# Substitutions in a minibinder against a MalT-like TPR protein

The starting design was a helical minibinder of 91 residues that laid its first two helices against a largely helical target surface. The target was a MalT-like TPR region domain-containing protein from Mesangiospermae, possibly a single domain of it.

Target sequence: MIALGKYDEAVSGLRGVVWQTGKDSKTRAFTLISMANALCSQEKYADSKSCLEISLGILYKIESEAPVEVAEAYTEISML

Starting design: MSERSRRLARKLDFFFETALDLIDFFSDLLDRSDDPAVRRRRRRVIRVIARINEEKFERLRREARGDTELAREVERRKDEVKRRFEELLRR

Predicted complex (target, then binder):
Amino acid sequence: MIALGKYDEAVSGLRGVVWQTGKDSKTRAFTLISMANALCSQEKYADSKSCLEISLGILYKIESEAPVEVAEAYTEISML
Amino acid sequence: MSERSRRLARKLDFFFETALDLIDFFSDLLDRSDDPAVRRRRRRVIRVIARINEEKFERLRREARGDTELAREVERRKDEVKRRFEELLRR
Repeated sequence: MIALGKYDEAVSGLRGVVWQTGKDSKTRAFTLISMANALCSQEKYADSKSCLEISLGILYKIESEAPVEVAEAYTEISML
Repeated sequence: MSERSRRLARKLDFFFETALDLIDFFSDLLDRSDDPAVRRRRRRVIRVIARINEEKFERLRREARGDTELAREVERRKDEVKRRFEELLRR
């Protein structure tokens, strides 16, 4: 369940997490996938796709360093 | 077209566009390395993802069975995505 106010709070929380854990981190990639899932539940498909595009960009950069975690992320994207 | 069918059609568009994004992404990923071991690992992941996507389209086709035209469109897009993943795996 995500109300409109909770969506805005989730975006703010994501930006805070990125700042705390590093910019192109696996944490940010997974958080964006979670957001995309919430947006799909609201049938906000364009916004969901925007989050997924950012996540995919991160996953591309880190795949060589963290291949198992990145494979998990691809699986979660596919399961949306 | 009913409201249920319209909702399913929007879902189909999202599934298809997301699958195409993954295919483009994997195409770029495969191009990054000529190392056979790295390419084999990446292909193994792509095979799993292709299967998950096919299952997702099949579920949607079953949800759409009350709308013959929509179910046919789901099948067409599923087959297109399947063909694109098969092309990736031949690289």

All structures and binding changes described here came from a computational model and were not measured.

On binder helix 1, R7 and R10 formed salt bridges with target E43, and D21 formed one with target K49. Binder F14 nestled among target C40, Y45, S48, L52 and L80, while the far end of the helix met target Y60 and Y74. Helix 2 paired binder R41 and R42 with target E63, then ran along the target from P67 to S78.

Each trial was built on and compared with the best design so far, called the reference. All substitutions were in the binder.

## Trial 1: N53T

N53T was made in helix 2, and the predicted outcome was an improvement in binding. Asparagine had hydrogen-bonded to target S78, whereas threonine only grazed it, and binder L22 now rested against that serine. The new packing, or threonine's more compact shape, may have outweighed the lost bond. The variant became the reference.

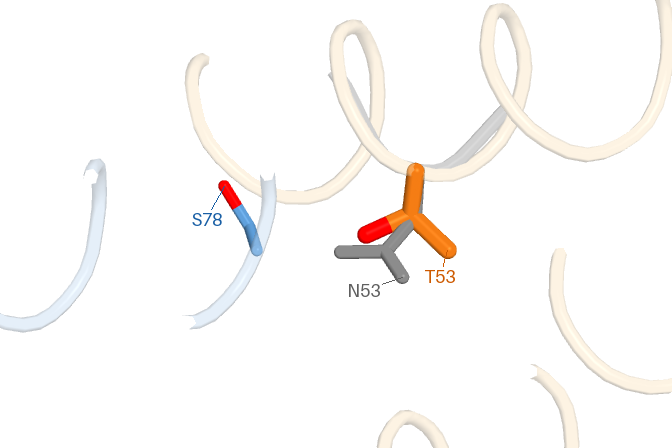
N53T beside target S78, with the old side chain in gray, the new one in orange and the target in blue. Throughout, dashed lines are the polar contacts of just the one model drawn; a bond that most other predictions lack is treated as absent in the text.

## Trial 2: F14H

After F14H, the binder was predicted to hold the target far more loosely than the reference did. In helix 1, phenylalanine had filled the site lined by target C40, Y45, S48, L52 and L80. The variant could not be placed reliably, perhaps because the smaller, more polar histidine suited this largely nonpolar site poorly. F14 was retained.

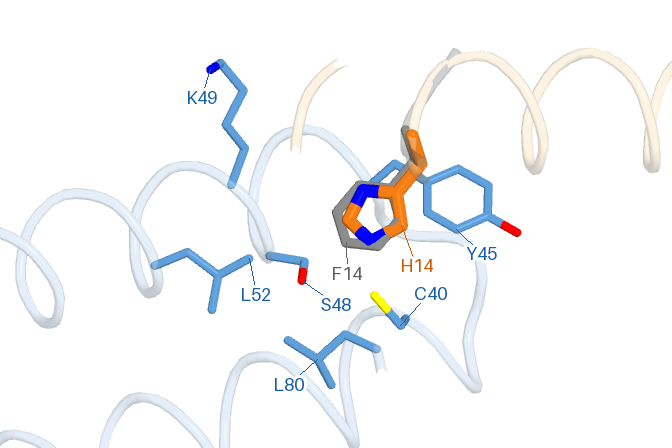
F14H among target C40, Y45, S48, K49, L52 and L80.

## Trial 3: L22H

In the model, the L22H variant seemed to bind much less strongly than the reference. Leucine, midway along helix 1, had lain against target I77 and S78, and with histidine no dependable arrangement emerged. A rigid, polar ring was probably a poor partner for the target's isoleucine. The substitution was discarded.

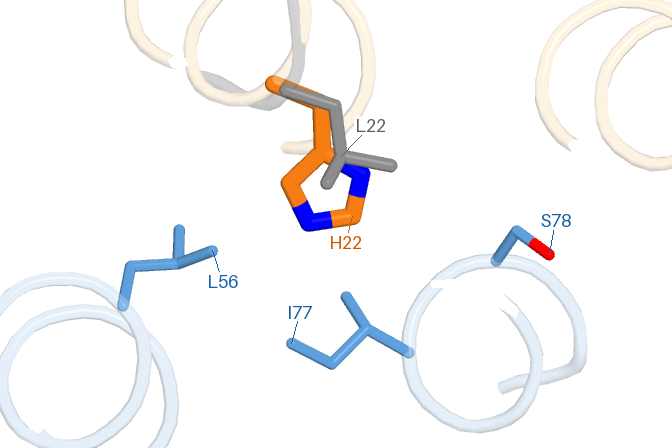
L22H laid onto the earlier design's pose, with target L56, I77 and S78.

## Trial 4: R41N

According to the structural model, R41N greatly decreased binding. The helix 2 arginine had formed a salt bridge with target E63 and leaned on target P67, while asparagine made no lasting contact, presumably lacking the reach and charge. Binder E17 also parted from target K49, and binder V45 from target Y74. R41 was kept.

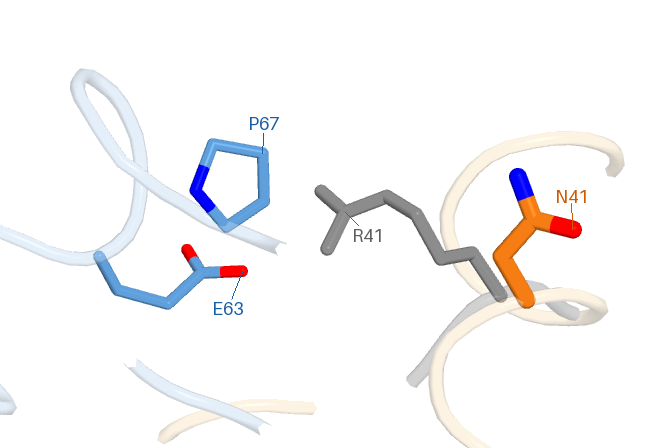
R41N with target E63 and P67.

## Trial 5: R10Q and F26L

R10Q and F26L were made together in helix 1, and the computed outcome was a decline in binding. Glutamine stayed against target Y45 but lost the salt bridge to target E43, and leucine preserved the contact with target Y74. Binder L22 also reached that tyrosine, but binder L29 left target Y60, and binder R41 left target E63 and P67. The lost charge pairs may have mattered, although neither substitution was tested alone. Both were dropped.

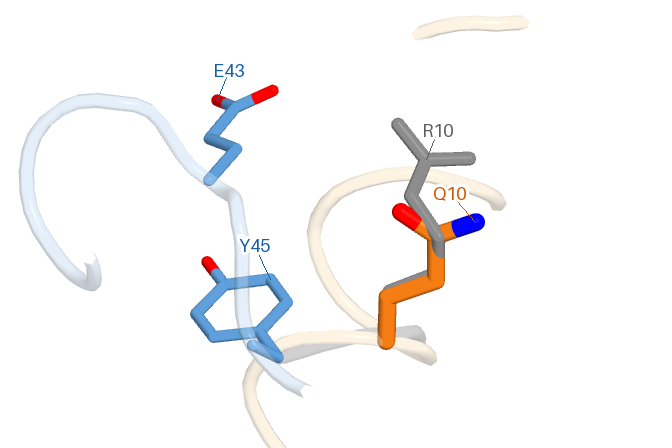
R10Q with target E43 and Y45.

## Trial 6: L29F and V45T

With L29F and V45T, the binder's predicted hold was far looser than that of the reference. In helix 1, the bulkier F29 kept target E63 and Y74 but lost Y60. In helix 2, the more polar T45 kept target A71 but lost Y74. Binder I49 also left target T75, while binder K11 gained target Y45. Either substitution could have disturbed packing around the target's tyrosines, and neither was kept.

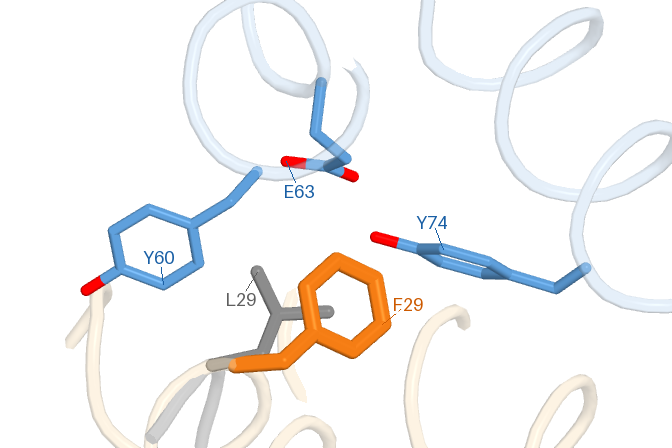
L29F with target Y60, E63 and Y74.

## Trial 7: I49Y

The I49Y variant appeared in the prediction to bind much less strongly than the reference. Isoleucine in helix 2 had fitted against target Y74, T75 and S78. With tyrosine the placement of the binder became uncertain, suggesting too little room for a large ring. The reference stood.

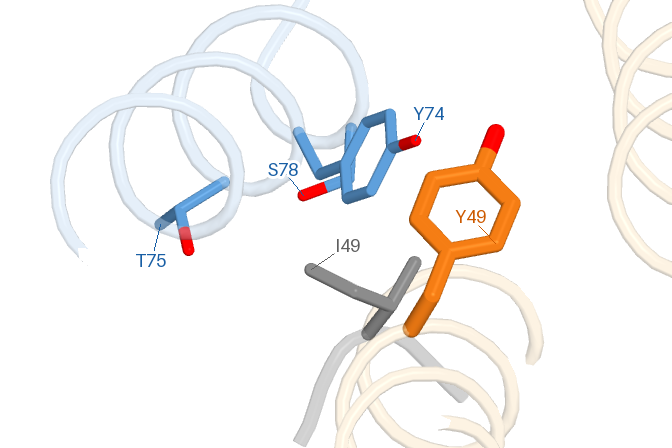
I49Y with target Y74, T75 and S78.

## Trial 8: F15L and R42T

The model indicated that F15L with R42T sharply decreased binding. F15 in helix 1 had only brushed target L80, whereas R42 in helix 2 had formed a salt bridge with target E63. Losing that charge, or placing a β-branched residue in the helix, may have contributed, but no reliable complex was available to show the cause. Neither substitution was carried forward.

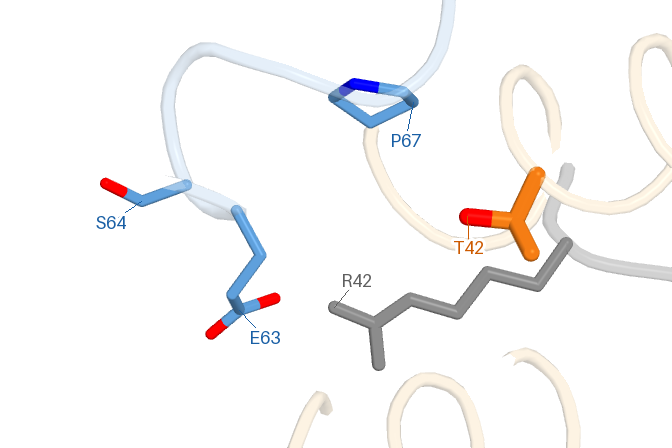
R42T with target E63, S64 and P67.

## Trial 9: R7E and E17Q

In predicted binding, the variant carrying R7E and E17Q was severely impaired. On helix 1, R7 had paired with target E43 and E17 had lain against target K49. The variant found no convincing position, plausibly because one substitution set like charges together and the other removed a negative charge beside a lysine. This trial could not separate the effects, and the pair was rejected.

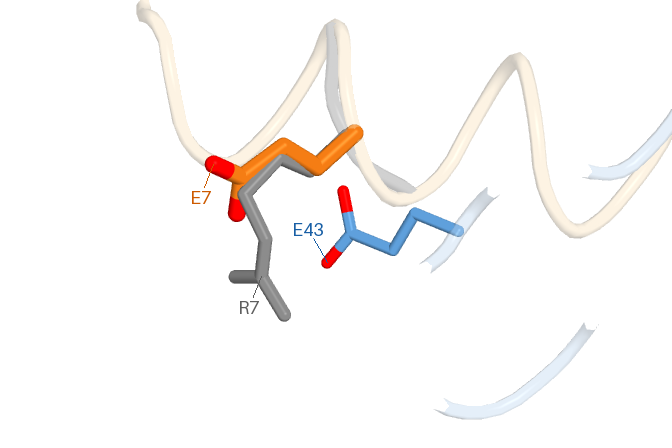
R7E laid onto the earlier design's pose, with target E43.

## Trial 10: R10H

R10H was introduced in helix 1, and the predicted result was a decline in binding. Like glutamine earlier, histidine maintained contact with target Y45 but not the salt bridge to target E43. Binder V45 also lost target Y74. A shorter, mostly neutral side chain apparently could not replace arginine, which was retained.

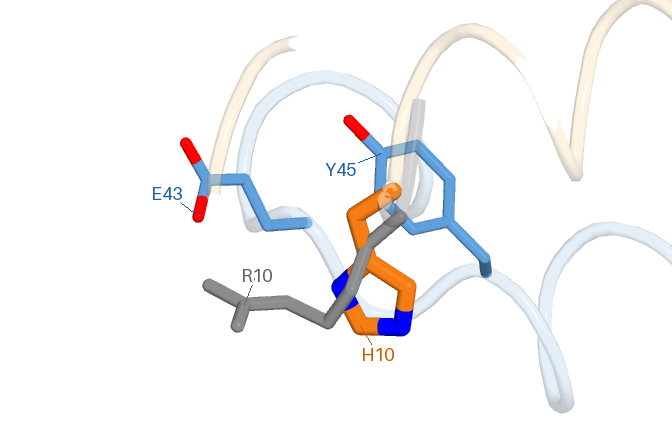
R10H with target E43 and Y45.

## Trial 11: R7E

After R7E alone, the binder was expected to hold the target far more loosely than the reference did. Again no trustworthy complex emerged, so the charge reversal was damaging even without E17Q. The likely cause was that attraction to target E43 had become repulsion. R7 stayed.

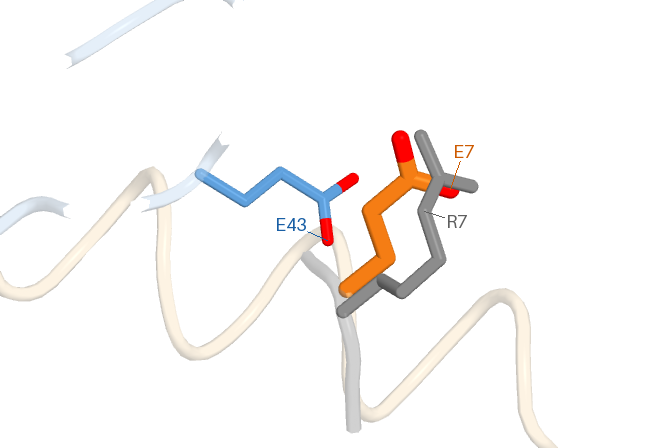
R7E with target E43.

## Trial 12: R10I and L22Q

As modelled, the variant with R10I and L22Q seemed to bind far less strongly than the reference. These helix 1 substitutions removed a charged partner of target E43 and put an amide where leucine had met target I77 and S78. The binder could not be positioned with any certainty. Earlier trials suggested that both could have contributed, and both were discarded.

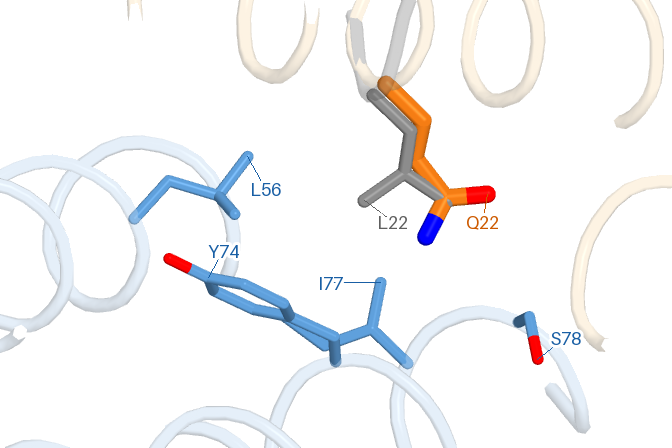
L22Q with target L56, Y74, I77 and S78.

## Trial 13: T18V

According to the structural model, T18V increased binding. Threonine in helix 1 had made glancing contact with target K49, L52 and I77, and valine lightly touched only the latter two. The contacts alone did not explain the gain. Valine replaces a hydroxyl with a methyl group while keeping the shape, which may have suited these nonpolar neighbors. The variant, carrying N53T and T18V, became the reference.

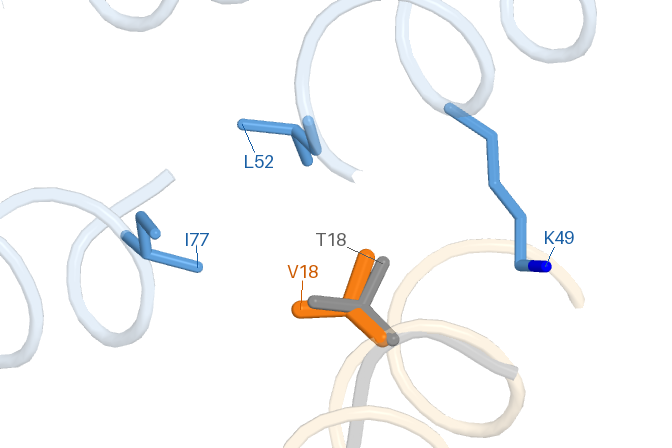
T18V with target K49, L52 and I77.

## Trial 14: R42Q

In computed binding, the R42Q variant was essentially unchanged. Glutamine gave up the salt bridge and only skimmed target E63, but binder R32 formed a new bridge to that glutamate, possibly compensating. The substitution was not adopted.

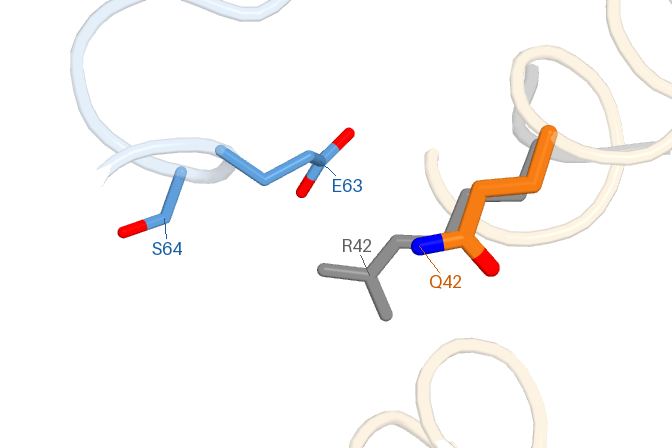
R42Q with target E63 and S64.

## Trial 15: K78R

K78R was made in binder helix 3, and the predicted outcome was no appreciable change. Neither side chain made sustained contact with the target, and the positive charge was conserved, which probably explained the result. The reference kept its lysine.

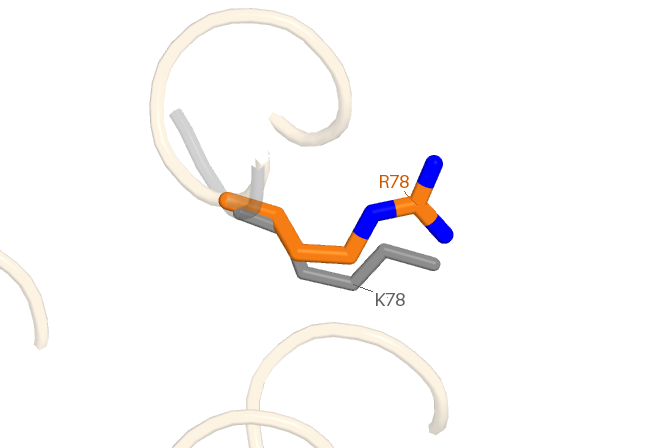
K78R, with no target residue near enough to be drawn.

## Trial 16: K56Y

After K56Y, the modelled binder held the target much more loosely than the reference did. Lysine in helix 2 had donated a hydrogen bond to the backbone of target S78. The variant had no well-defined placement, perhaps because a stiff ring could not reproduce the reach of a flexible amine. K56 remained.

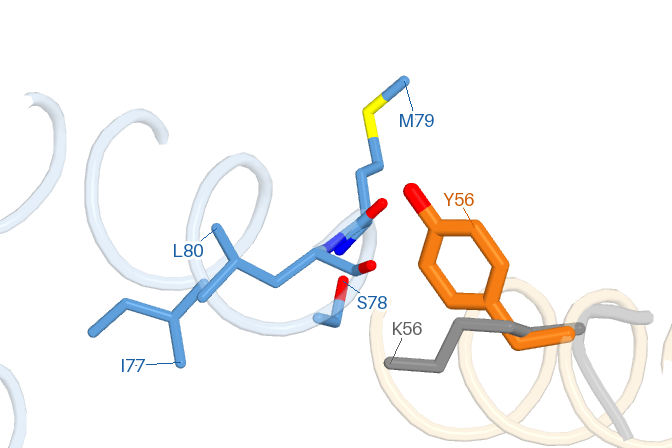
K56Y laid onto the earlier design's pose, with target I77, S78, M79 and L80.

## Trial 17: F15T

The F15T variant seemed, by prediction, to bind about as strongly as the reference. The faint contact with target L80 disappeared, while binder K56 settled against that leucine and moved its hydrogen bond from the backbone of target S78 to that of L80. The ring thus appeared dispensable, which cast suspicion on R42T in trial 8 without proving the case. F15T was not carried forward.

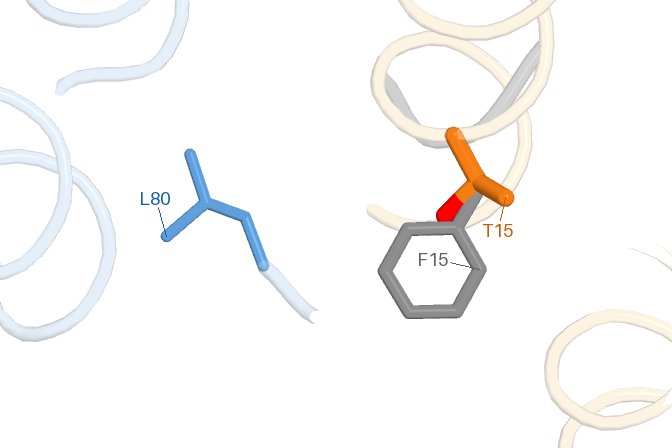
F15T with target L80.

## Trial 18: R42N

In the structural model, R42N decreased binding. Asparagine, like glutamine, scarcely reached target E63, but this time binder R32 supplied no replacement salt bridge. That may explain why the two amides fared differently, even though binder K56 gained contact with target M79. R42 was retained.

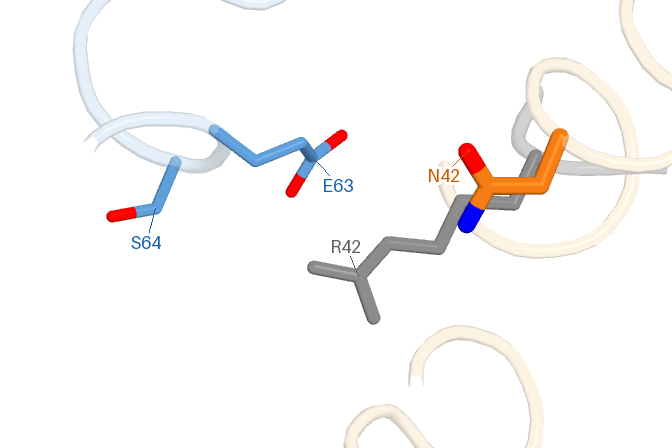
R42N with target E63 and S64.

## Trial 19: F25M and D28H

In predicted binding, the variant with F25M and D28H was greatly improved. In helix 1, F25 had touched target L56 and Y60, whereas methionine lay against target Y60 and Y74. Histidine met target Y60, as aspartate had. The flexible methionine may have fitted the tyrosines better, and an imidazole may have suited an aromatic neighbor better than a carboxylate, but their contributions were not separated. Both entered the reference.

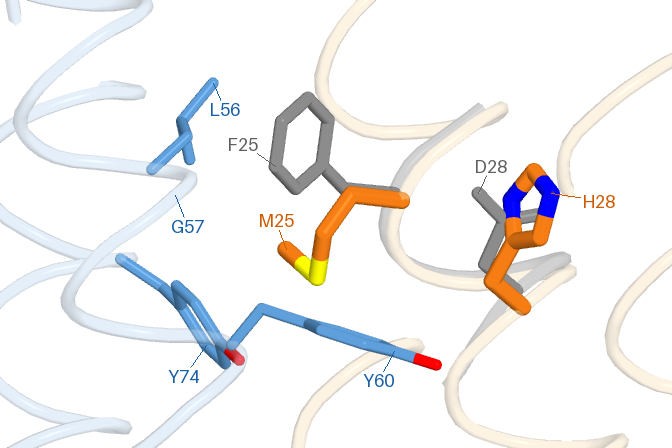
F25M and D28H with target L56, G57, Y60 and Y74.

## The design with T18V, F25M, D28H and N53T

The best design overall combined these four substitutions. It was predicted to bind far better than the starting design, and its interface was modelled with confidence.

Final design: MSERSRRLARKLDFFFEVALDLIDMFSHLLDRSDDPAVRRRRRRVIRVIARITEEKFERLRREARGDTELAREVERRKDEVKRRFEELLRR

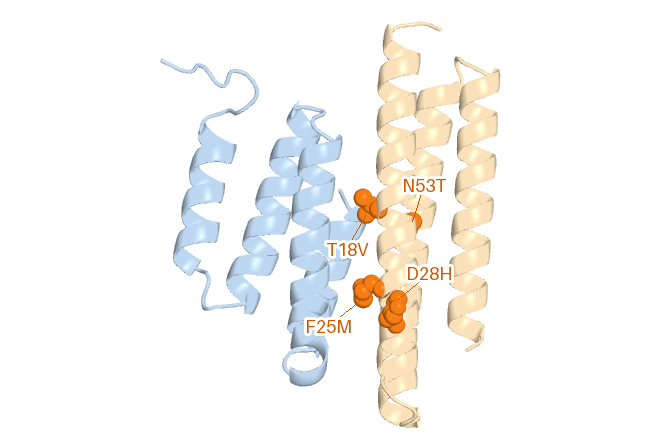
The final complex, with the target in pale blue, the binder in pale orange and side chains that differ from the start as orange spheres.

## What the predictions favored

The predictions favored a nonpolar binder core: phenylalanine at 14 for the site around target Y45 and L52, valine at 18 and leucine at 22 near target I77, and isoleucine at 49 against target Y74 and T75. Around target Y60 and Y74, they preferred binder M25 and H28 as a pair, with binder L29 and V45 left in place.

Around this core they favored long, positive side chains: binder R7 and R10 for target E43, binder R41 for target E63, and binder K56 for the backbone near target S78. Binder position 42 tolerated glutamine but not asparagine, and threonine was preferred at 53 despite the loss of a hydrogen bond. Peripheral substitutions such as F15T and K78R offered little.

The changes to avoid, on these predictions, were a negative charge facing target E43, short neutral replacements for the salt-bridging arginines, histidine at binder positions 14 or 22, and a bulky tyrosine at binder positions 49 or 56.